# A minibinder against a Burkholderia YubB ferredoxin-like domain-containing protein

The surface that the binder covered on the Burkholderia YubB ferredoxin-like domain-containing protein combined a leucine-rich helical stretch with tryptophans and scattered charged and polar side chains. The binder was an 88-residue miniprotein of strands, helices and loops. All structures and effects on binding were computed rather than measured, and may be mistaken.

Target sequence: MPNWVTNKVSAPSHVIAAIVSSDDGRVDFARIVKFEGEFPWDGIYADAETMAEVVVGTPLSSNPLLDSLEAANRARADIKKLNDESFEQFIQMLRNFRKVGFLHSMDFARAKWGTKWNACDSSADIEAGTAEFDTAWSCPVPIFEALSRKFPEDVITVTYADEDIGSNCGTFRMRNGEEISSEIAPSWRDMTDAERAKWKAFACEVTGRDPKDYEDEEA

Starting binder: MKLLKAVKISDTKFKIYYIDDDGDEKYWNLELIDGEYVLRYGDTGDRVYKNDFTRKELSMLAVAVETLNNDPDLLEYEIDESDANKYL

Computed backbone of the complex, before any changes:
Amino acid sequence: MPNWVTNKVSAPSHVIAAIVSSDDGRVDFARIVKFEGEFPWDGIYADAETMAEVVVGTPLSSNPLLDSLEAANRARADIKKLNDESFEQFIQMLRNFRKVGFLHSMDFARAKWGTKWNACDSSADIEAGTAEFDTAWSCPVPIFEALSRKFPEDVITVTYADEDIGSNCGTFRMRNGEEISSEIAPSWRDMTDAERAKWKAFACEVTGRDPKDYEDEEA
Amino acid sequence: MKLLKAVKISDTKFKIYYIDDDGDEKYWNLELIDGEYVLRYGDTGDRVYKNDFTRKELSMLAVAVETLNNDPDLLEYEIDESDANKYL
């Protein structure tokens, strides 16, 4: 299960309206940046993805441990060992890469939305110029950059907090695809006790959680 | 599975401790061999691959080993959720 990040967005009503689906009133990132490939599976067969990464030459990371694990994984890839369904998924990954430069919708979402999945548990008040939704792991900064470029004269204000209270949280303002101000929590390990108390209170406020539940567990 | 800590045995050898799904403390052996890290289960010796981890777990492992490699005075690193997003 991912860590959920609460996102609270404030912008002019027409900016909020652009990311909200008229069909159900939910936030929908695909209204701003859409995956134009096909991926009709609920999950990824790991051997299919590994084989596709070998074929298309997916770059390694900059971390030596992760690169070693990845390289070992790729070295054992064998197209003859893909079962029928894994083979079909592998082929569709190649089609997607050729068409849109991504193997599947989750790689696209990480790159273009900044988060693995579309907005969850969303609500919006277009007239008030607000929206709130959850994302897996991270605030979806790339989608806000794209939205901001679509309305280059308007300011978008984003406040977010991870359910891991006090880390991965903060606020920023964006105009024309660029951050114009921010206050972002540093790494938890780099914080003083005072900073930890400050960012815990901030994260509790954003997520709607009771600060008393988090006072004594970090001591 | 819950990651606990990484312990530096030498410049090329580490132990990575975790709690398995049964609640038992276990470890992996990590060794740098010919410029490549190899990770194995401590009990069976079976190789551990990227696909045996979530992306969050990979991020936390990467931070732990990187930190131990960059600080010659540090012999162990407690693993926690603060590092889960660095390599996502």

In each trial, a script mutated the parent sequence, meaning the best binder up to that point. Mutations were carried forward only where stated.

## The loop after strand 4, and helix 1

Trial 1 changed aspartate 46 to glycine, and the predicted verdict for binding was no change. Neither residue made steady contact with the target from this loop position.

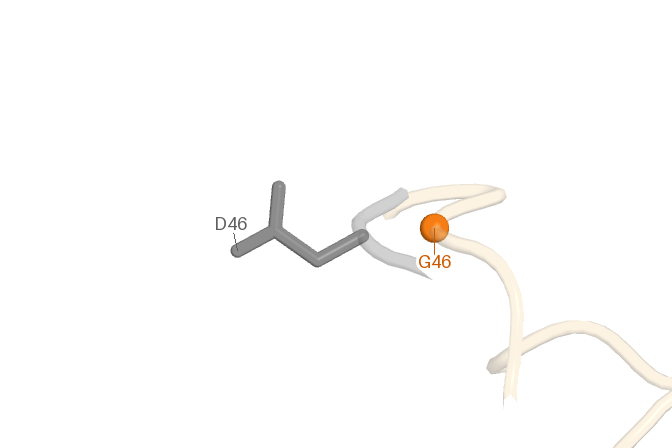
Aspartate 46 to glycine, with no target residue near enough to draw; close-ups show old side chains in gray, new ones in orange and target residues in blue. Throughout, dashed lines are the polar contacts of just the one model drawn; the text counts only contacts that most of the models share.

In trial 2, the arginine 47 to phenylalanine variant was modelled to bind as well as the parent sequence. Arg47 only grazed target Ala72, and the aromatic ring found no lasting partner.

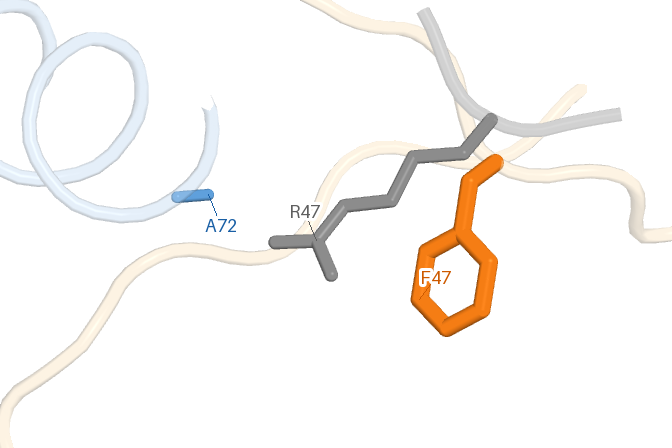
Arginine 47 to phenylalanine, with target Ala72.

Trial 3 combined arginine 55 to lysine with leucine 61 to tyrosine, and predicted binding was far weaker than in the parent sequence. Arg55 had lain against the similarly charged target Arg110, while Leu61 had brushed target Leu65. The variant could not be placed reliably on the target. Lysine kept the positive charge and tyrosine added bulk, but neither mutation could be blamed individually.

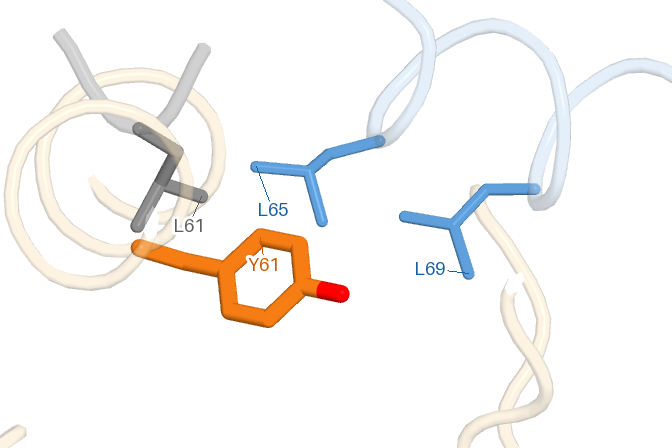
Leucine 61 to tyrosine, with target Leu65 and Leu69.

Applied together in trial 4, tyrosine 49 to phenylalanine and arginine 55 to glutamate were predicted to favor binding, and both were carried forward. Phe49 rested against target Ala72 and Arg76, as the tyrosine had. Glu55 replaced the meeting of like charges with salt bridges to target Arg110 and Lys116. Charge complementarity was a plausible explanation, although its effect was not separated from that of removing the tyrosine hydroxyl.

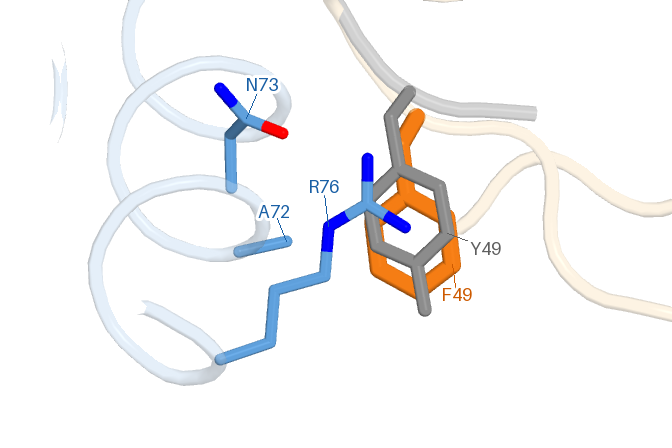
Tyrosine 49 to phenylalanine, with target Ala72, Asn73 and Arg76.

When trial 5 introduced alanine 62 to glutamate and aspartate 80 to leucine, the computed verdict was severe impairment of binding. Ala62, in helix 1, had sat against target Leu66, and Asp80, in a later loop, had formed a salt bridge with target Arg189. No dependable arrangement of the complex emerged. Placing a charge beside leucine, removing the salt bridge, or both could have been responsible.

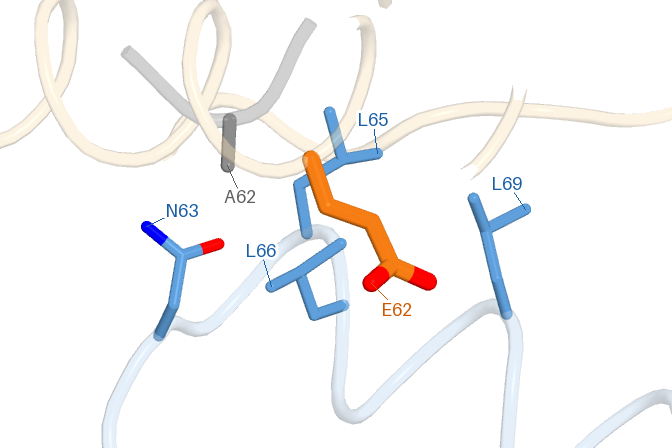
Alanine 62 to glutamate, overlaid on the earlier design's pose, with target Asn63, Leu65, Leu66 and Leu69.

The alanine 62 to tryptophan variant of trial 6 was predicted to be a worse binder than the parent sequence. Trp62 contacted target Asn63, Pro64 and Leu65 instead of Leu66. Binder Leu61 gained contact with target Leu65, but binder Tyr87 lost its packing against target Asn63 and Leu66. The large ring probably disturbed a fit that alanine had allowed.

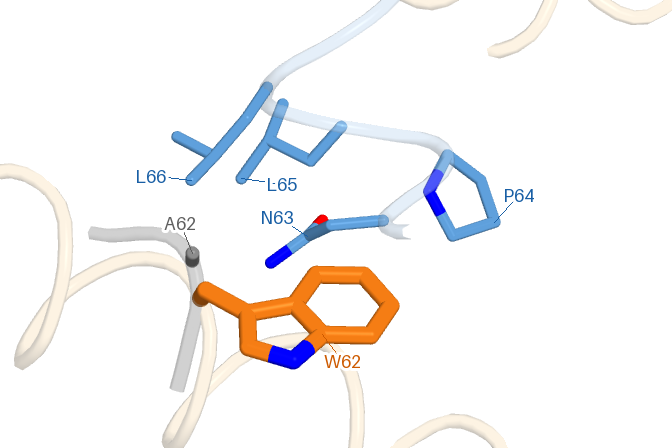
Alanine 62 to tryptophan, with target Asn63, Pro64, Leu65 and Leu66.

With lysine 50 to isoleucine and serine 59 to asparagine in trial 7, modelled binding was about as strong as in the parent sequence. Ile50 kept the lysine's contacts with target Leu69, Glu70 and Asn73, minus the salt bridge to Glu70. Position 59 had no steady partner before or after. Binder Asn85 gained contacts with target Trp137 and Asp162, while binder Asn51 lost its hydrogen bond to target Asn73 and binder Tyr87 left target Leu66. These gains and losses may have cancelled.

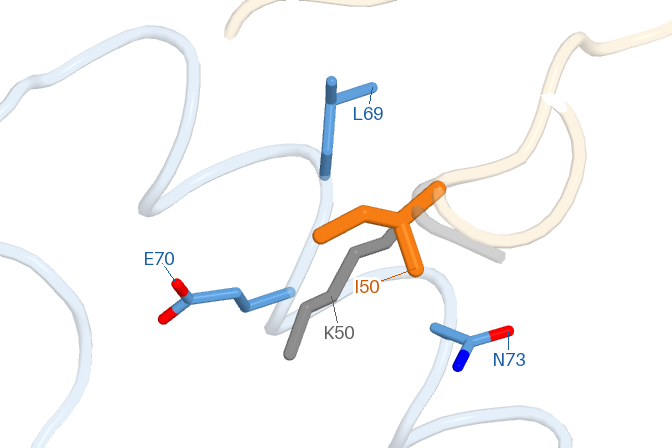
Lysine 50 to isoleucine, with target Leu69, Glu70 and Asn73.

In trial 8, phenylalanine 49 to valine was computed to disfavor binding. Valine still met target Ala72 and Arg76 and added Asn73. Binder Leu39 and Lys50 also made new contacts with target Leu69, as did binder Asn51 with target Asn73. The contacts therefore did not explain the decline, though a broad ring may have covered this patch better than a short, branched side chain.

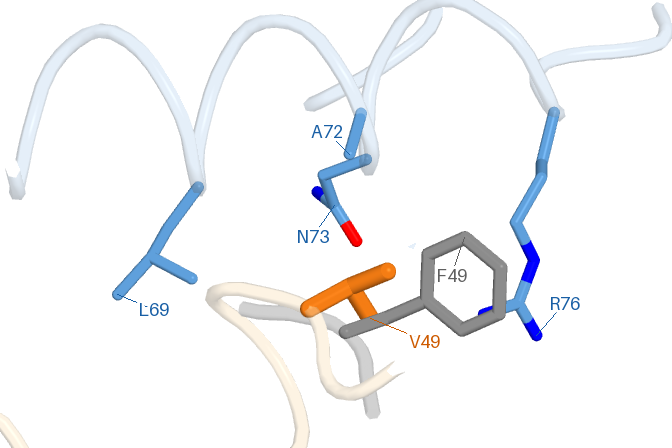
Phenylalanine 49 to valine, with target Leu69, Ala72, Asn73 and Arg76.

## Helix 2 and the loop after strand 4

For aspartate 83 to proline in trial 9, the predicted verdict was unchanged binding. The salt bridge from this helix 2 position to target Arg189 disappeared, along with the packing of binder Tyr77 against the same arginine. These interactions apparently contributed little, as is common for salt bridges exposed to water.

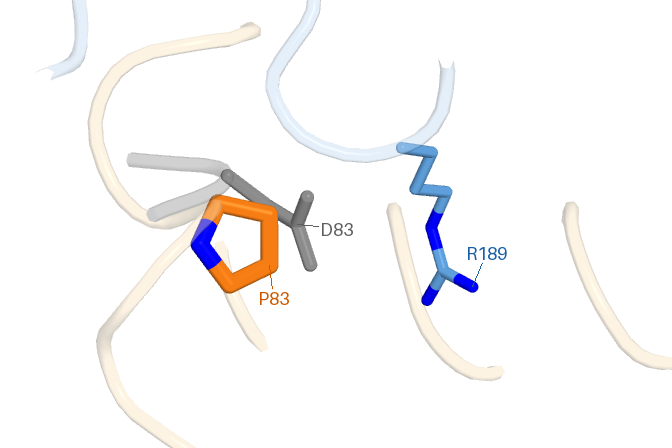
Aspartate 83 to proline, with target Arg189.

In trial 10, the arginine 47 to glutamine variant was expected to be as good a binder as the parent sequence. Both side chains merely skimmed target Ala72, suggesting that the positive charge was dispensable.

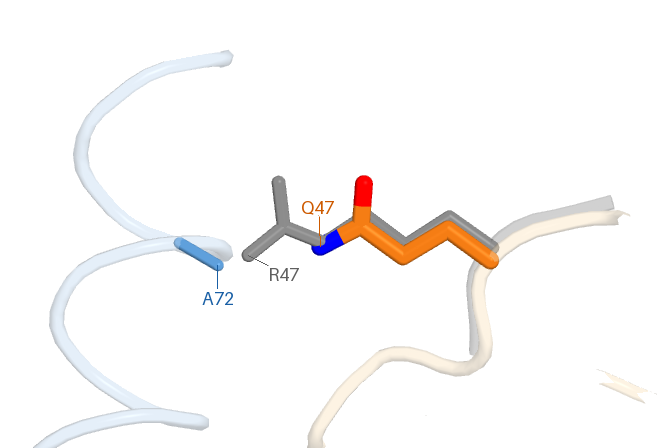
Arginine 47 to glutamine, with target Ala72.

In the asparagine 85 to tyrosine variant of trial 11, predicted binding was stronger than in the parent sequence, and the mutation was kept. Asn85, in helix 2, had made only glancing contact with target Trp137, Asp162 and Asn168, whereas Tyr85 settled against Asn168. Hydrogen bonds also appeared from binder Lys86 to target Ser187 and from binder Tyr87 to target Asn63. The larger side chain may have helped seat the binder's whole C-terminal end.

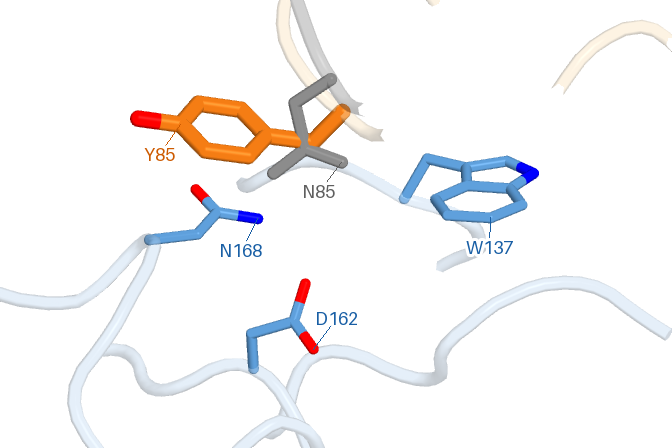
Asparagine 85 to tyrosine, with target Trp137, Asp162 and Asn168.

Applied to this new parent sequence in trial 12, arginine 47 to leucine was neutral for computed binding. The faint contact with target Ala72 vanished, and binder Phe49 and Lys50 lost their packing against target Ala72 and Asn73, respectively. Position 47 again appeared too peripheral to matter much.

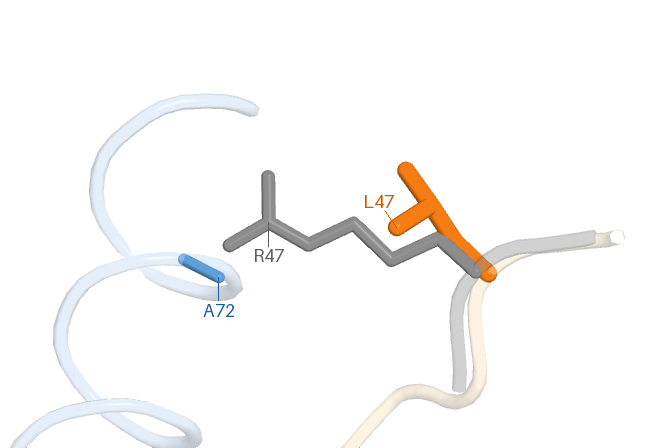
Arginine 47 to leucine, with target Ala72.

When trial 13 introduced lysine 50 to leucine, the predicted verdict for binding was improvement, and the mutation was carried forward. Leu50 gave up the salt bridge to target Glu70 but stayed against Leu69, Glu70 and Asn73, and binder Ser82 gained a backbone hydrogen bond to target Asp164. Nonpolar packing seemed able to outweigh the charge pair. Isoleucine had brought no gain, so shape may also have mattered, although that trial had a second mutation and a different parent sequence.

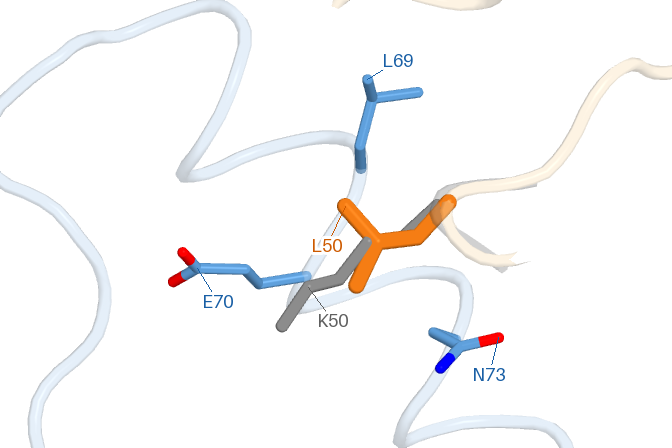
Lysine 50 to leucine, with target Leu69, Glu70 and Asn73.

The tyrosine 85 to glutamate variant of trial 14 was modelled as a far worse binder than the parent sequence. Glu85 still touched target Asn168, and binder Asp83 gained a salt bridge to target Arg189. However, binder Ser82 lost its hold on target Asp164 and Trp188, and binder Ala84 parted from target Trp137. A negative charge near target Asp162 and Asp164, together with the loss of the ring, may have unsettled helix 2.

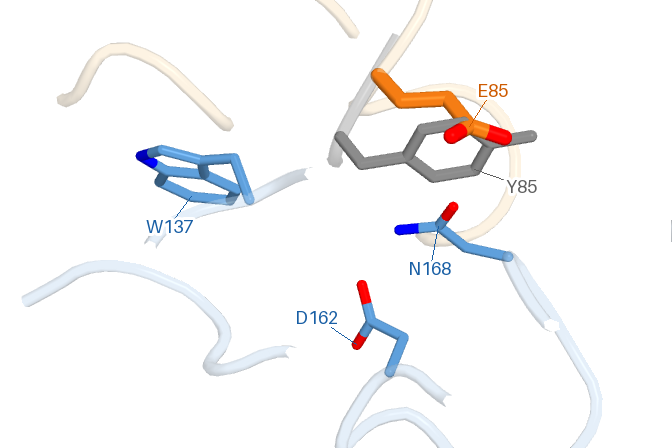
Tyrosine 85 to glutamate, with target Trp137, Asp162 and Asn168.

With leucine 50 to serine in trial 15, computed binding was weaker than in the parent sequence. Serine retained contact with target Leu69 and hydrogen-bonded to Glu70, but no longer packed against Glu70 or Asn73. Binder Leu39 reached target Leu69, and binder Phe49 and Asn51 reached target Asn73, while binder Ser82 lost its bond to target Asp164. The new contacts apparently could not replace leucine's nonpolar bulk.

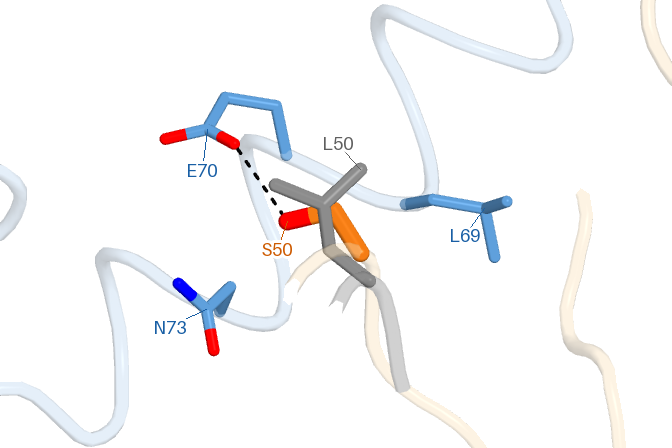
Leucine 50 to serine, with target Leu69, Glu70 and Asn73.

## The whole interface

The best design came from trial 13 and carried tyrosine 49 to phenylalanine, lysine 50 to leucine, arginine 55 to glutamate and asparagine 85 to tyrosine. It was predicted to bind far better than the starting design, with a confidently modelled interface.

Final binder: MKLLKAVKISDTKFKIYYIDDDGDEKYWNLELIDGEYVLRYGDTGDRVFLNDFTEKELSMLAVAVETLNNDPDLLEYEIDESDAYKYL

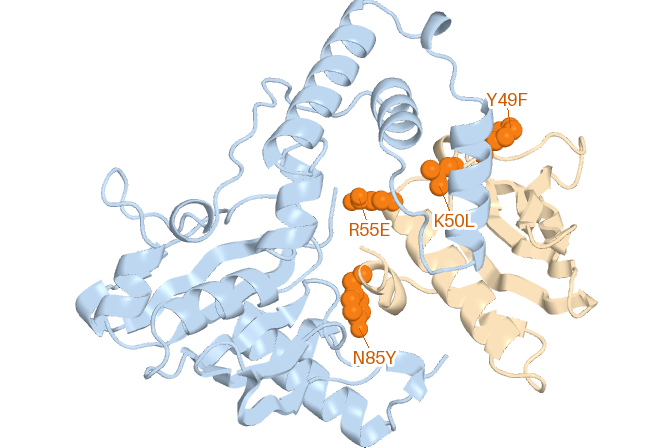
The final complex, with the target in pale blue, the binder in pale orange and side chains that differ from the start as orange spheres.

Along the target's leucine-rich stretch, the predictions favored largely nonpolar cover. Binder Phe49 lay over target Ala72 and Arg76, binder Leu50 over target Leu69, Glu70 and Asn73, and the small binder Ala62 against target Leu66. Binder Leu30, Tyr37, Leu58, Val65 and Tyr87, which were never varied, completed the cover of target Leu65 and Leu66. Elsewhere, the predictions favored tyrosine at binder position 85 against target Asn168, and glutamate at 55 facing target Arg110 and Lys116, the latter introduced only together with Phe49.

Binder positions 46, 47 and 83 tolerated the replacements tried. The predictions argued against valine at 49, serine at 50, tryptophan at 62 and especially glutamate at 85. They also strongly disfavored two combinations, Lys55 with Tyr61 and Glu62 with Leu80.